# Designing a nanobody against an Amycolatopsis STAS domain protein

An arginine on a loop of the target, a STAS domain-containing protein from Amycolatopsis, meets the starting nanobody through packing, hydrogen bonds and a salt bridge. Around it lie valines, alanines, glycines and other arginines.

Target sequence: MSSREAAVQDTSIPTGPGLRIADLTGTSGIRVVGVIDPSTRSIWEQRLDVLVGAGGGTIDLSRLAFADVRGVSALVDAAHRVRPPRSLTVRHAPESVRKVLRLFWAEEYMNLLNEGMRPR

Starting nanobody: EVQLVESGGGLVQPGRSLTLSCAASGFTVSGALMTWYRQAPGKQRELVAFIVVGKIGYADSVKGRFTISRDNAKNSIYLQMNSLRPEDTALYYCAAIDMSSRDIDDENQYWGQGTQVTVSS

In silico complex, binder last:
Amino acid sequence: MSSREAAVQDTSIPTGPGLRIADLTGTSGIRVVGVIDPSTRSIWEQRLDVLVGAGGGTIDLSRLAFADVRGVSALVDAAHRVRPPRSLTVRHAPESVRKVLRLFWAEEYMNLLNEGMRPR
Amino acid sequence: EVQLVESGGGLVQPGRSLTLSCAASGFTVSGALMTWYRQAPGKQRELVAFIVVGKIGYADSVKGRFTISRDNAKNSIYLQMNSLRPEDTALYYCAAIDMSSRDIDDENQYWGQGTQVTVSS
């Protein structure tokens, strides 16, 4: 059989997805463009899994317009799965994401944004 | 060549309304993430509203007062700003990322030059 089409389908997210993700040039990581919400969540989670499996890296959010709380939760969960001394770090997070991190994940806010917990 | 041209800014009294326009050329607004940003002197630029493929969102500070819309035939987006307050005073920018582009590694976010909105007695 099979070589049926790999094309598979899937990622089908496209019911109008407003999310695209590309690898950064020159460093390990990804650039995220658009919106993270229920219609794009599977794309987001799959790409986070790939990044975790690659040992972490930088997530550039300079082109992200919005992420819902569950999208931020997925990011936090991914960061916890990267084993030290490797890590995930976030660059250019929009204020809406930073607010969610400060409200619900204060410790991870420092770690993900490369702020470090100096007192420790 | 991609261009974004904002218009419609001005000086208005608190409580009044303005409509900003952003006319795009070089790409199709219906295939793009279109965003209004604003920046007041001494403050960081902040997202005000966005529209992408049937989704719209707003900053909390403007929800219920501002409405973004798109006119595909004129290849333009708009920001209707009602119940304006002094804290809405800022330079407002239209920005675009063409989501249909094959390669998003490059610097492919485009900016207009901005239109000033001043809300003052």
């Amino acid at each position: 059989m099979s070589s049926r089409e790999a094309a598979v389908q899937d990622t089908s997210i496209p019911t109008g997805p407003g999310l695209r993700i590309a690898d950064l040039t020159g460093t390990s990581g990804i650039r995220v463009v658009g919106v993270i919400d229920p219609s794009t969540r599977s794309i987001w989670e799959q790409r986070l899994d790939v990044l975790v499996g690659a040992g972490g890296g930088t997530i550039d959010l300079s082109r992200l317009a919005f992420a819902d709380v569950r999208g931020v939760s997925a990011l936090v969960d991914a960061a916890h799965r990267v084993r030290p001394p490797r890590s995930l770090t976030v660059r250019h997070a929009p204020e809406s994401v930073r607010k969610v991190l400060r409200l619900f994940w204060a410790e991870e806010y420092m770690n993900l944004l490369n702020e470090g917990m100096r007192p420790r | 060549e991609v261009q974004l041209v904002e218009s419609g800014g001005g000086l208005v009294q608190p409580g009044r309304s303005l409509t900003l326009s952003c006319a795009a050329s070089g790409f199709t607004v219906s295939g793009a993430l279109m965003t209004w940003y604003r920046q007041a002197p001494g403050k960081q630029r902040e997202l005000v509203a966005f529209i992408v493929v049937g989704k719209i969102g707003y900053a909390d500070s403007v929800k219920g007062r501002f409405t973004i819309s798109r006119d595909n035939a004129k290849n333009s987006i708009y920001l209707q700003m009602n119940s304006l307050r002094p804290e809405d005073t800022a330079l407002y920018y239209c920005a675009a990322i063409d989501m249909s582009s094959r390669d998003i590694d490059d610097e492919n976010q485009y900016w207009g030059q901005g239109t000033q909105v001043t809300v003052s007695s």

All structures and changes in binding described here come from computation, not experiment. Numbering is sequential along each chain rather than by an antibody scheme. Each step alters the best design so far: substituted residues are the binder's, and the partners they touch are the target's.

1. What happens with leucine in place of Ile104, a CDR3 residue resting against the target's Arg20, Ile21 and Ala22? Prediction: the substitution is expected to help, and it is kept. Leucine trades Ile21 for Val33, while the binder's Asp106 gains salt bridges to Arg31 and Arg63. Moving the side chain's branch point may let the loop settle differently.

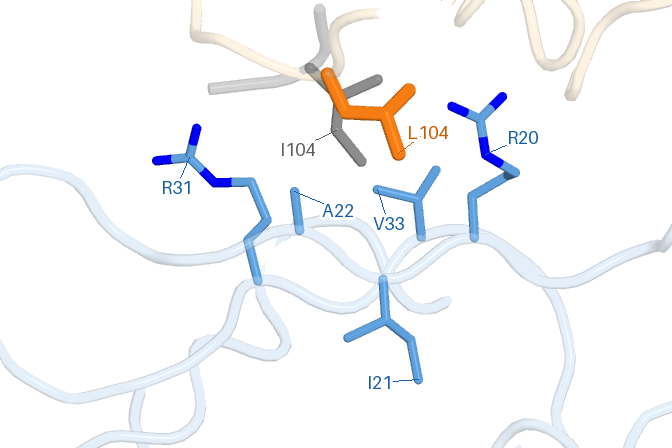
Leucine (orange) in place of Ile104 (gray), with the target's Arg20, Ala22 and Val33 in blue. In every panel, a dashed line is a polar contact in that particular model; a bond that most other predictions lack is treated as absent in the text.

2. What about methionine in place of both Leu104, which touches Arg20, Ala22 and Val33, and Gln109, which hydrogen-bonds to Arg63? Prediction: a large loss, and the pair is dropped. No reliable complex emerges, so contacts cannot show which substitution is responsible.

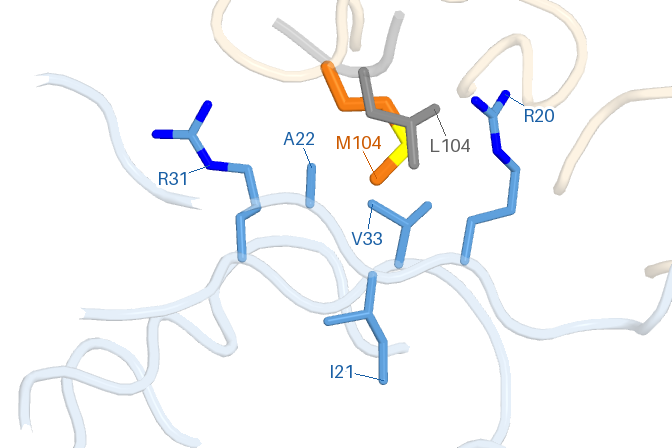
Methionine in place of Leu104, near the target's Arg20, Ala22 and Val33.

3. In CDR2, Lys55 forms a salt bridge with Asp37; in CDR3, Asp105 has a backbone hydrogen bond with Arg63. What follows from serine in place of Lys55 and glutamate in place of Asp105? Prediction: the design is predicted to bind more tightly, and both stay. The binder shifts, Ser55 hydrogen-bonds to Asp37, and Glu105 bonds to Thr25 and, through backbone, Arg31. Glutamate's extra reach may matter, but the two effects cannot be separated.

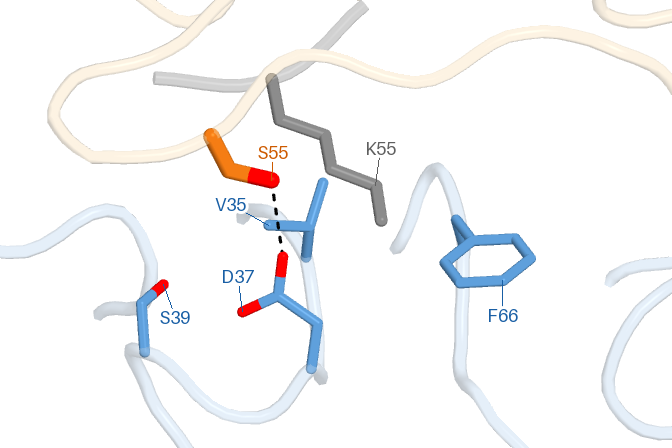
Serine in place of Lys55, near the target's Asp37 and Ser39.

4. How does tryptophan fare in place of Val52, which sits in CDR2 against Gly18 and Val35? Prediction: it is expected to hurt greatly, so valine remains. The binder can no longer be placed with confidence, perhaps because the double ring lacks room so near the target's backbone.

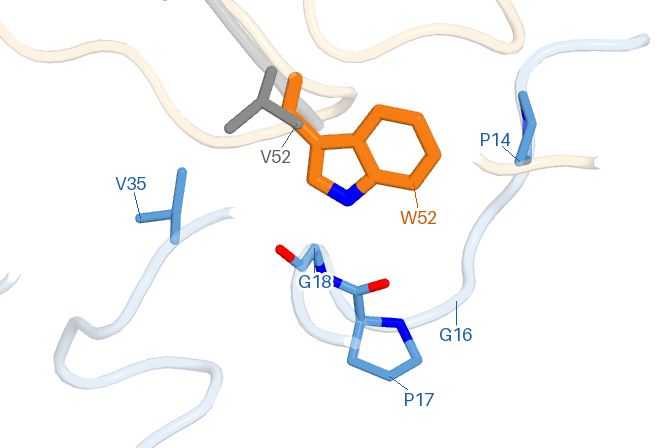
Tryptophan in place of Val52, near the target's Gly18 and Val35.

5. The binder's Met99 lies across Gly18, Leu19, Arg20, Val33 and Gly34, while Gln109 grazes Ser62 and Arg63. What of valine in place of Met99 and glutamate in place of Gln109? Prediction: the predicted effect is strongly negative, and neither is kept. The binding arrangement becomes uncertain. Valine may be too short to span methionine's patch, though glutamate could also contribute.

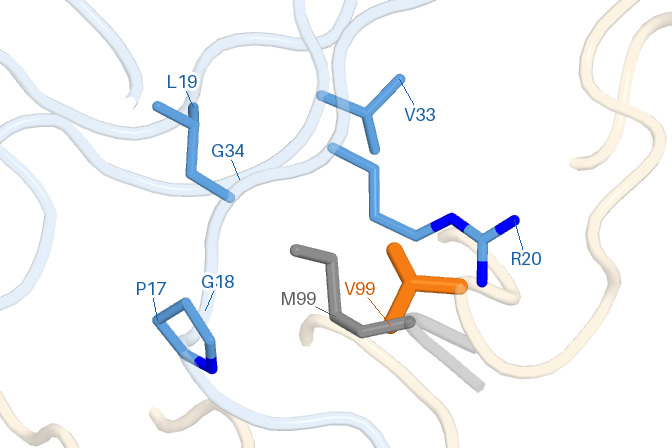
Valine in place of Met99, near the target's Leu19, Arg20 and Val33.

6. What comes of glycine in place of Val53, which touches Pro14 and Gly16, with tyrosine in place of Ser55, the partner of Asp37? Prediction: this CDR2 pair is predicted to impair binding severely and is discarded. There is no dependable structure to inspect, so crowding by the tyrosine ring is only a possibility.

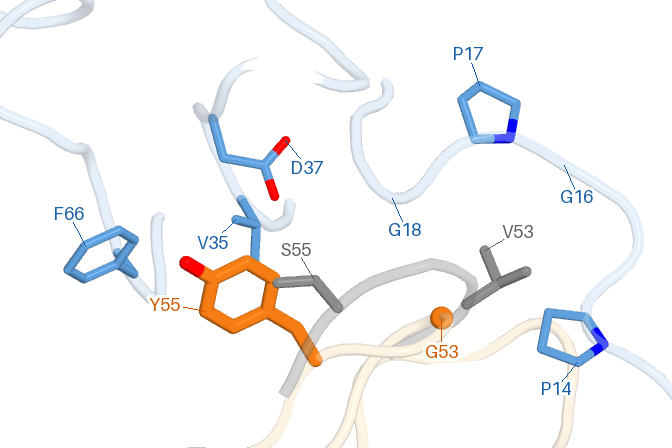
Glycine in place of Val53 and tyrosine in place of Ser55, near the target's Pro14, Gly16 and Asp37.

7. In CDR3, Ser100 only brushes Arg20, as Glu107 does Arg63. What about aspartate in place of Ser100 and arginine in place of Glu107? Prediction: a loss in modelled binding, so both are set aside. The binder docks differently, with Asp100 forming salt bridges to Arg41 and Arg70 but nearing the like-charged Asp68. Arg107 finds no steady partner, and its positive charge may suit the original arginine-rich site poorly.

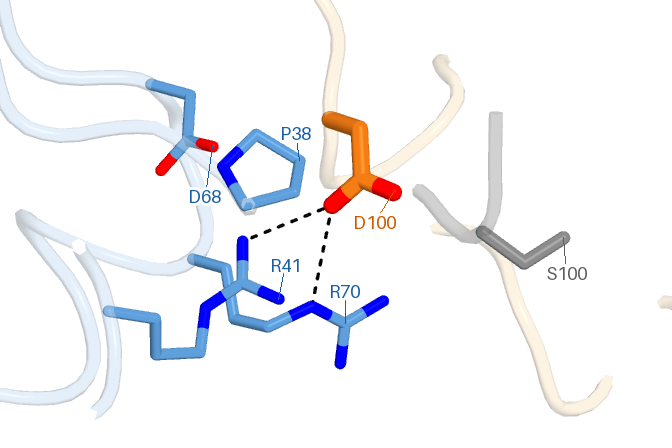
Aspartate in place of Ser100, with the old binder laid onto the new pose, near the target's Arg41, Asp68 and Arg70.

8. What if threonine stands in place of both Ser55, bonded to Asp37, and Glu105, bonded to Thr25 and Arg31? Prediction: this design is predicted to bind more weakly and is dropped. In a shifted complex, Thr55 keeps its hydrogen bond, but Thr105 merely skims Asp23 and Arg31. It is probably too short to reach Thr25 from there.

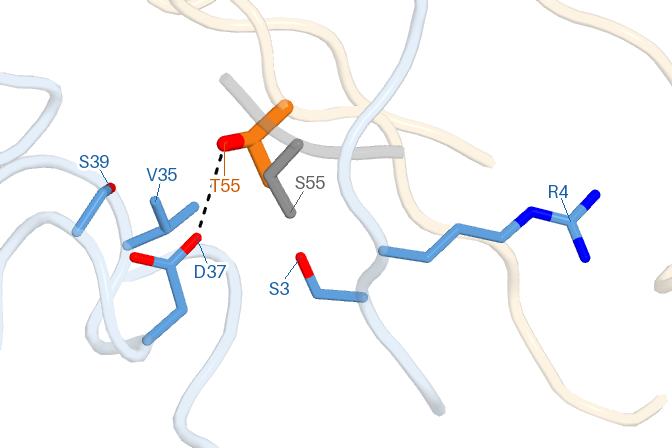
Threonine in place of Ser55, near the target's Val35, Asp37 and Ser39.

9. The binder's Glu107 hardly meets Arg63, whereas Asn108 hydrogen-bonds to it. How do valine in place of Glu107 and glutamate in place of Asn108 fare? Prediction: a predicted gain, and both carry forward. Glu108 loses that bond, but Val107 nestles against Val33 and Arg63 and makes a backbone hydrogen bond with the latter. Nonpolar packing may be worth more here than a loosely engaged charge.

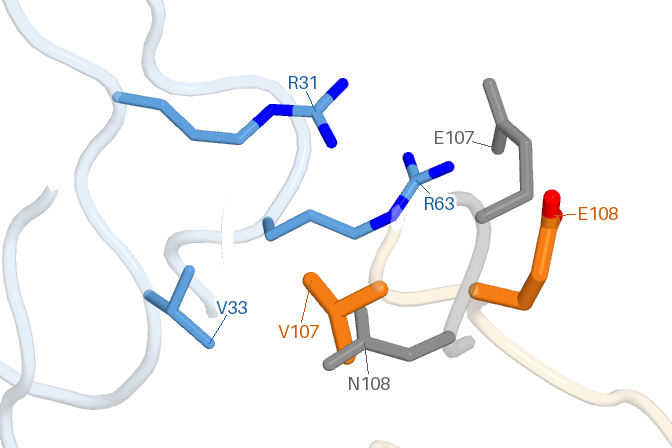
Valine in place of Glu107 and glutamate in place of Asn108, near the target's Val33 and Arg63.

10. What does tryptophan do in place of Met99, which covers Gly18, Leu19, Arg20, Val33 and Gly34? Prediction: it is expected to hurt badly, and methionine stays. Tryptophan retains the backbone bond with Arg20 but misses Leu19, and the binder's Val107 loses Val33. A rigid ring seems to fit less well than a flexible chain.

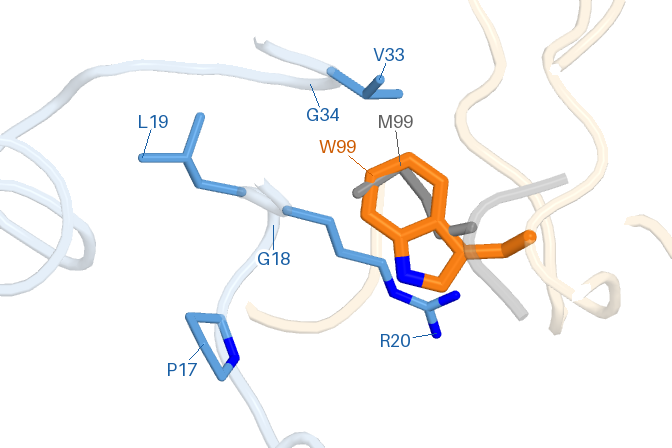
Tryptophan in place of Met99, near the target's Leu19, Arg20 and Val33.

11. And leucine in place of Met99 on that same patch, with aspartate in place of Ser55, which bonds to Asp37? Prediction: the design is predicted to bind far more weakly and is rejected. No trustworthy complex results. Aspartate may repel Asp37, and branched leucine may fit poorly, but neither is tested alone.

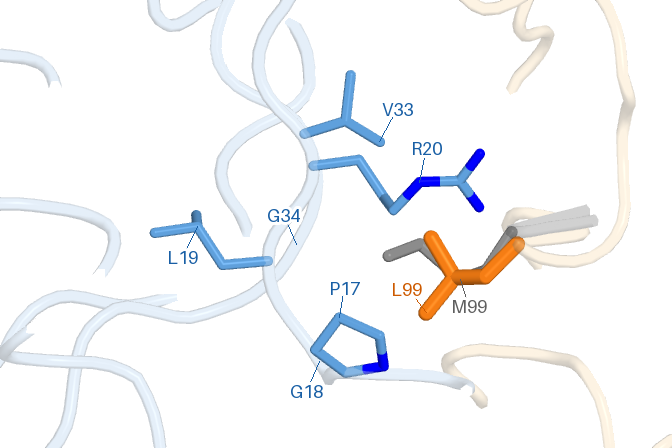
Leucine in place of Met99, near the target's Gly18, Leu19 and Val33.

12. Ser55 bonds to Asp37, while Glu105 lies against Leu24 and bonds to Thr25 and Arg31. What follows from isoleucine in place of Ser55 and aspartate in place of Glu105? Prediction: a large predicted loss, so neither stays. The binder shifts, Ile55 touches Asp37 without a hydrogen bond, and the shorter Asp105 keeps only the backbone bond with Arg31. Losing polar contacts in both loops is a plausible cause.

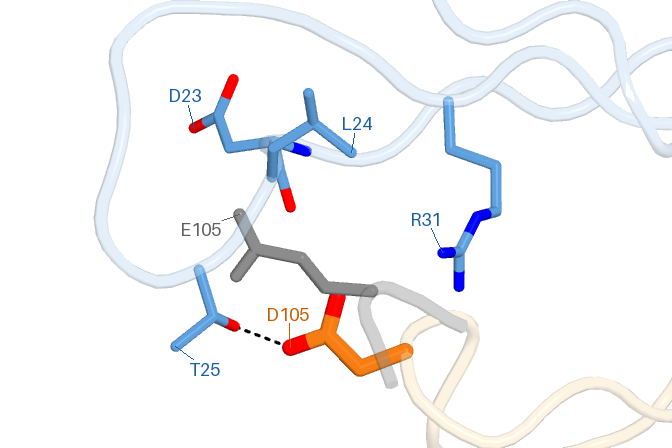
Aspartate in place of Glu105, near the target's Leu24, Thr25 and Arg31.

13. What if isoleucine in place of Ser55, Asp37's partner, comes instead with threonine in place of Val53, which rests on Gly16 and Pro17? Prediction: the predicted effect is negative, and the pair is dropped. Thr53 makes only glancing contact, while Ile55 presses on Val35 and Asp37. Covering a carboxylate without offering a hydrogen bond may again be costly.

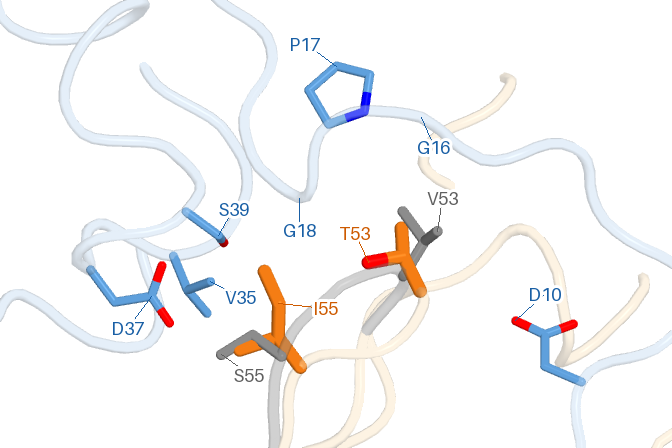
Isoleucine in place of Ser55 and threonine in place of Val53, with the old binder laid onto the new pose, near the target's Pro17, Val35 and Asp37.

14. How about glycine in place of Val53, still against Gly16 and Pro17, with asparagine in place of Asp106, which grazes Arg31? Prediction: the pair is predicted to improve binding and is adopted. Both new residues hardly touch the target, but the binder's Ser55 gains a hydrogen bond to Ser39, and Leu104 a backbone bond with Arg31. The benefit may be indirect, through how the loops settle.

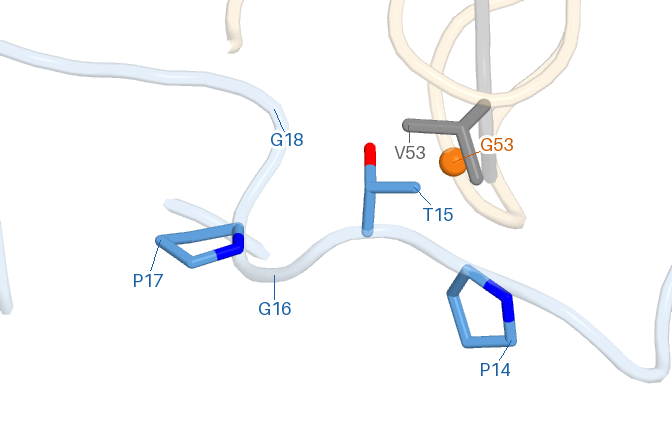
Glycine in place of Val53, near the target's Pro14, Gly16 and Pro17.

15. What results from aspartate in place of Glu105, bonded to Thr25 and Arg31, and glutamate in place of Val107, which leans on Val33? Prediction: restoring these starting residues is expected to hurt greatly, so neither returns. The binder shifts, losing those contacts and Leu104's bond with Arg31. Shorter reach and lost nonpolar packing could both contribute.

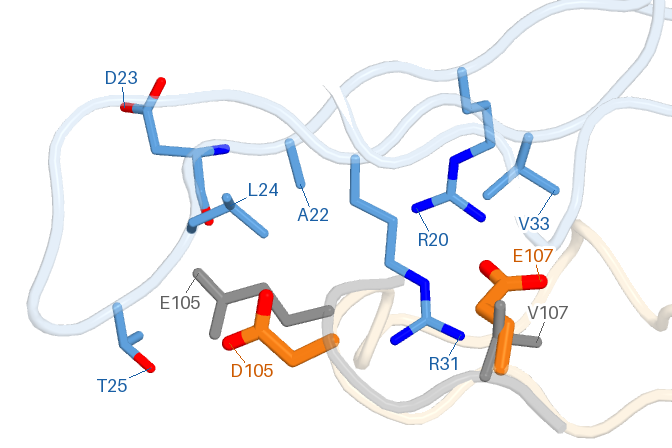
Aspartate in place of Glu105 and glutamate in place of Val107, near the target's Thr25, Arg31 and Val33.

16. What does leucine do in place of Phe50, a CDR2 residue against Val35 and Phe66? Prediction: it is predicted to impair binding, and phenylalanine remains. Leucine keeps Val35 but loses Phe66, suggesting that the aromatic contact outweighs a new salt bridge from the binder's Glu108 to Arg63.

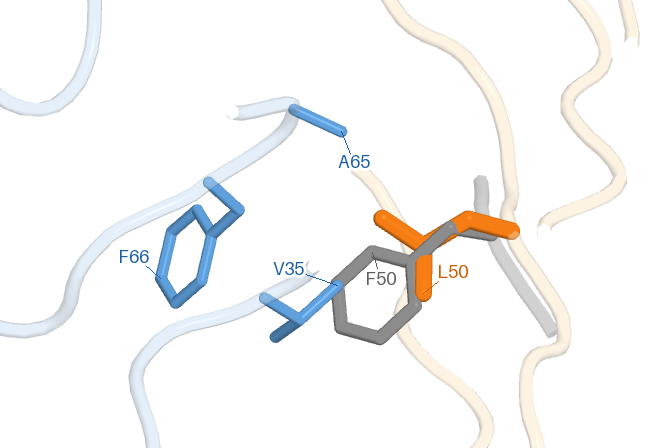
Leucine in place of Phe50, near the target's Val35 and Phe66.

17. What about aspartate in place of Glu108, which lightly touches Arg63? Prediction: modelled binding is essentially unchanged, and glutamate stays. Aspartate's contact is just as faint, so the length of this acid seems to matter little.

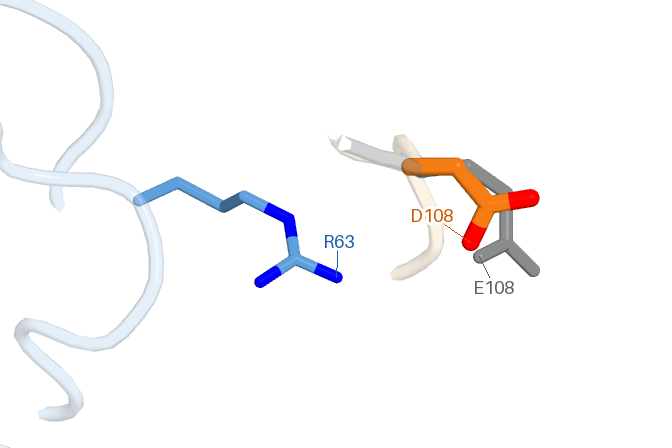
Aspartate in place of Glu108, near the target's Arg63.

18. How does proline fare in place of Leu33, which sits in CDR1 against Gly34 and Ala65? Prediction: the predicted effect is strongly negative, so leucine is retained. No convincing complex forms. Proline restricts the backbone and lacks an amide hydrogen, which may distort this part of the binder.

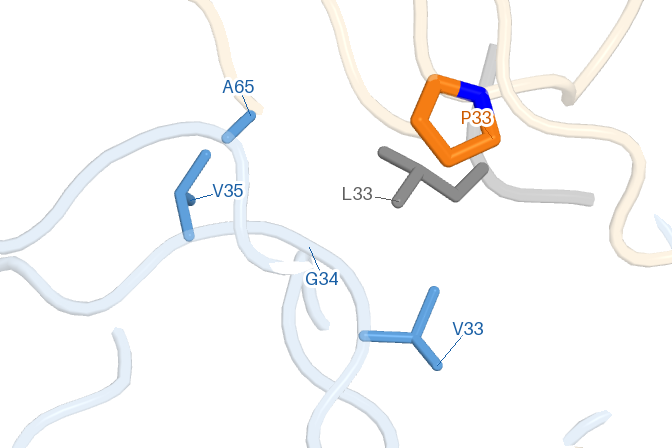
Proline in place of Leu33, near the target's Gly34 and Ala65.

The best design overall comes from step 14 and is predicted to bind far more tightly than the start, with a confidently modelled interface. It carries Gly53, Ser55, Leu104, Glu105, Asn106, Val107 and Glu108.

Final nanobody: EVQLVESGGGLVQPGRSLTLSCAASGFTVSGALMTWYRQAPGKQRELVAFIVGGSIGYADSVKGRFTISRDNAKNSIYLQMNSLRPEDTALYYCAAIDMSSRDLENVEQYWGQGTQVTVSS

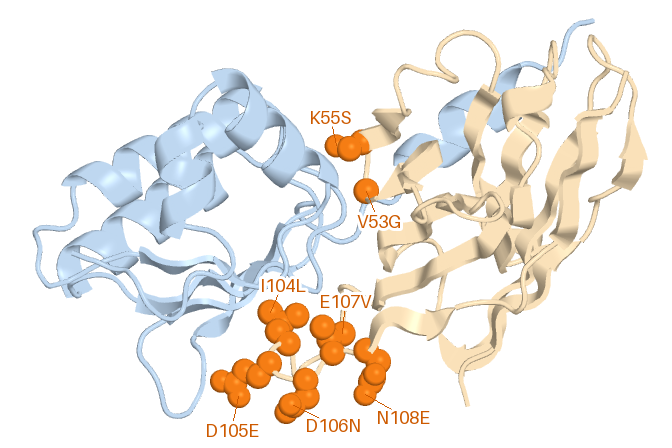
The final complex, with the target pale blue, the binder pale orange and the side chains that differ from the start as orange spheres.

Against this target, the predictions favor a closely fitted nonpolar center. In CDR3, that means flexible Met99 across the target's Leu19, Arg20, Val33 and Gly34, Leu104 against Arg20 and Ala22, and Val107 against Val33. Alongside, the binder's Leu33 covers Gly34 and Ala65, compact Val52 meets Gly18 and Val35, and aromatic Phe50 reaches Phe66.

Around that center, they favor hydrogen bonds: a small hydroxyl side chain at binder position 55 for Asp37 and Ser39, and glutamate's reach at 105 for Thr25. These preferences, like that for Val107, are inferred from paired substitutions. The target's Arg20, Arg31 and Arg63 are held by backbone hydrogen bonds and packing rather than salt bridges. The predictions argue against tryptophan at binder positions 52 and 99, proline at 33 and losing the ring at 50, and, less directly, against bulky or acidic residues at 55, shorter ones at 105 and charge at 107.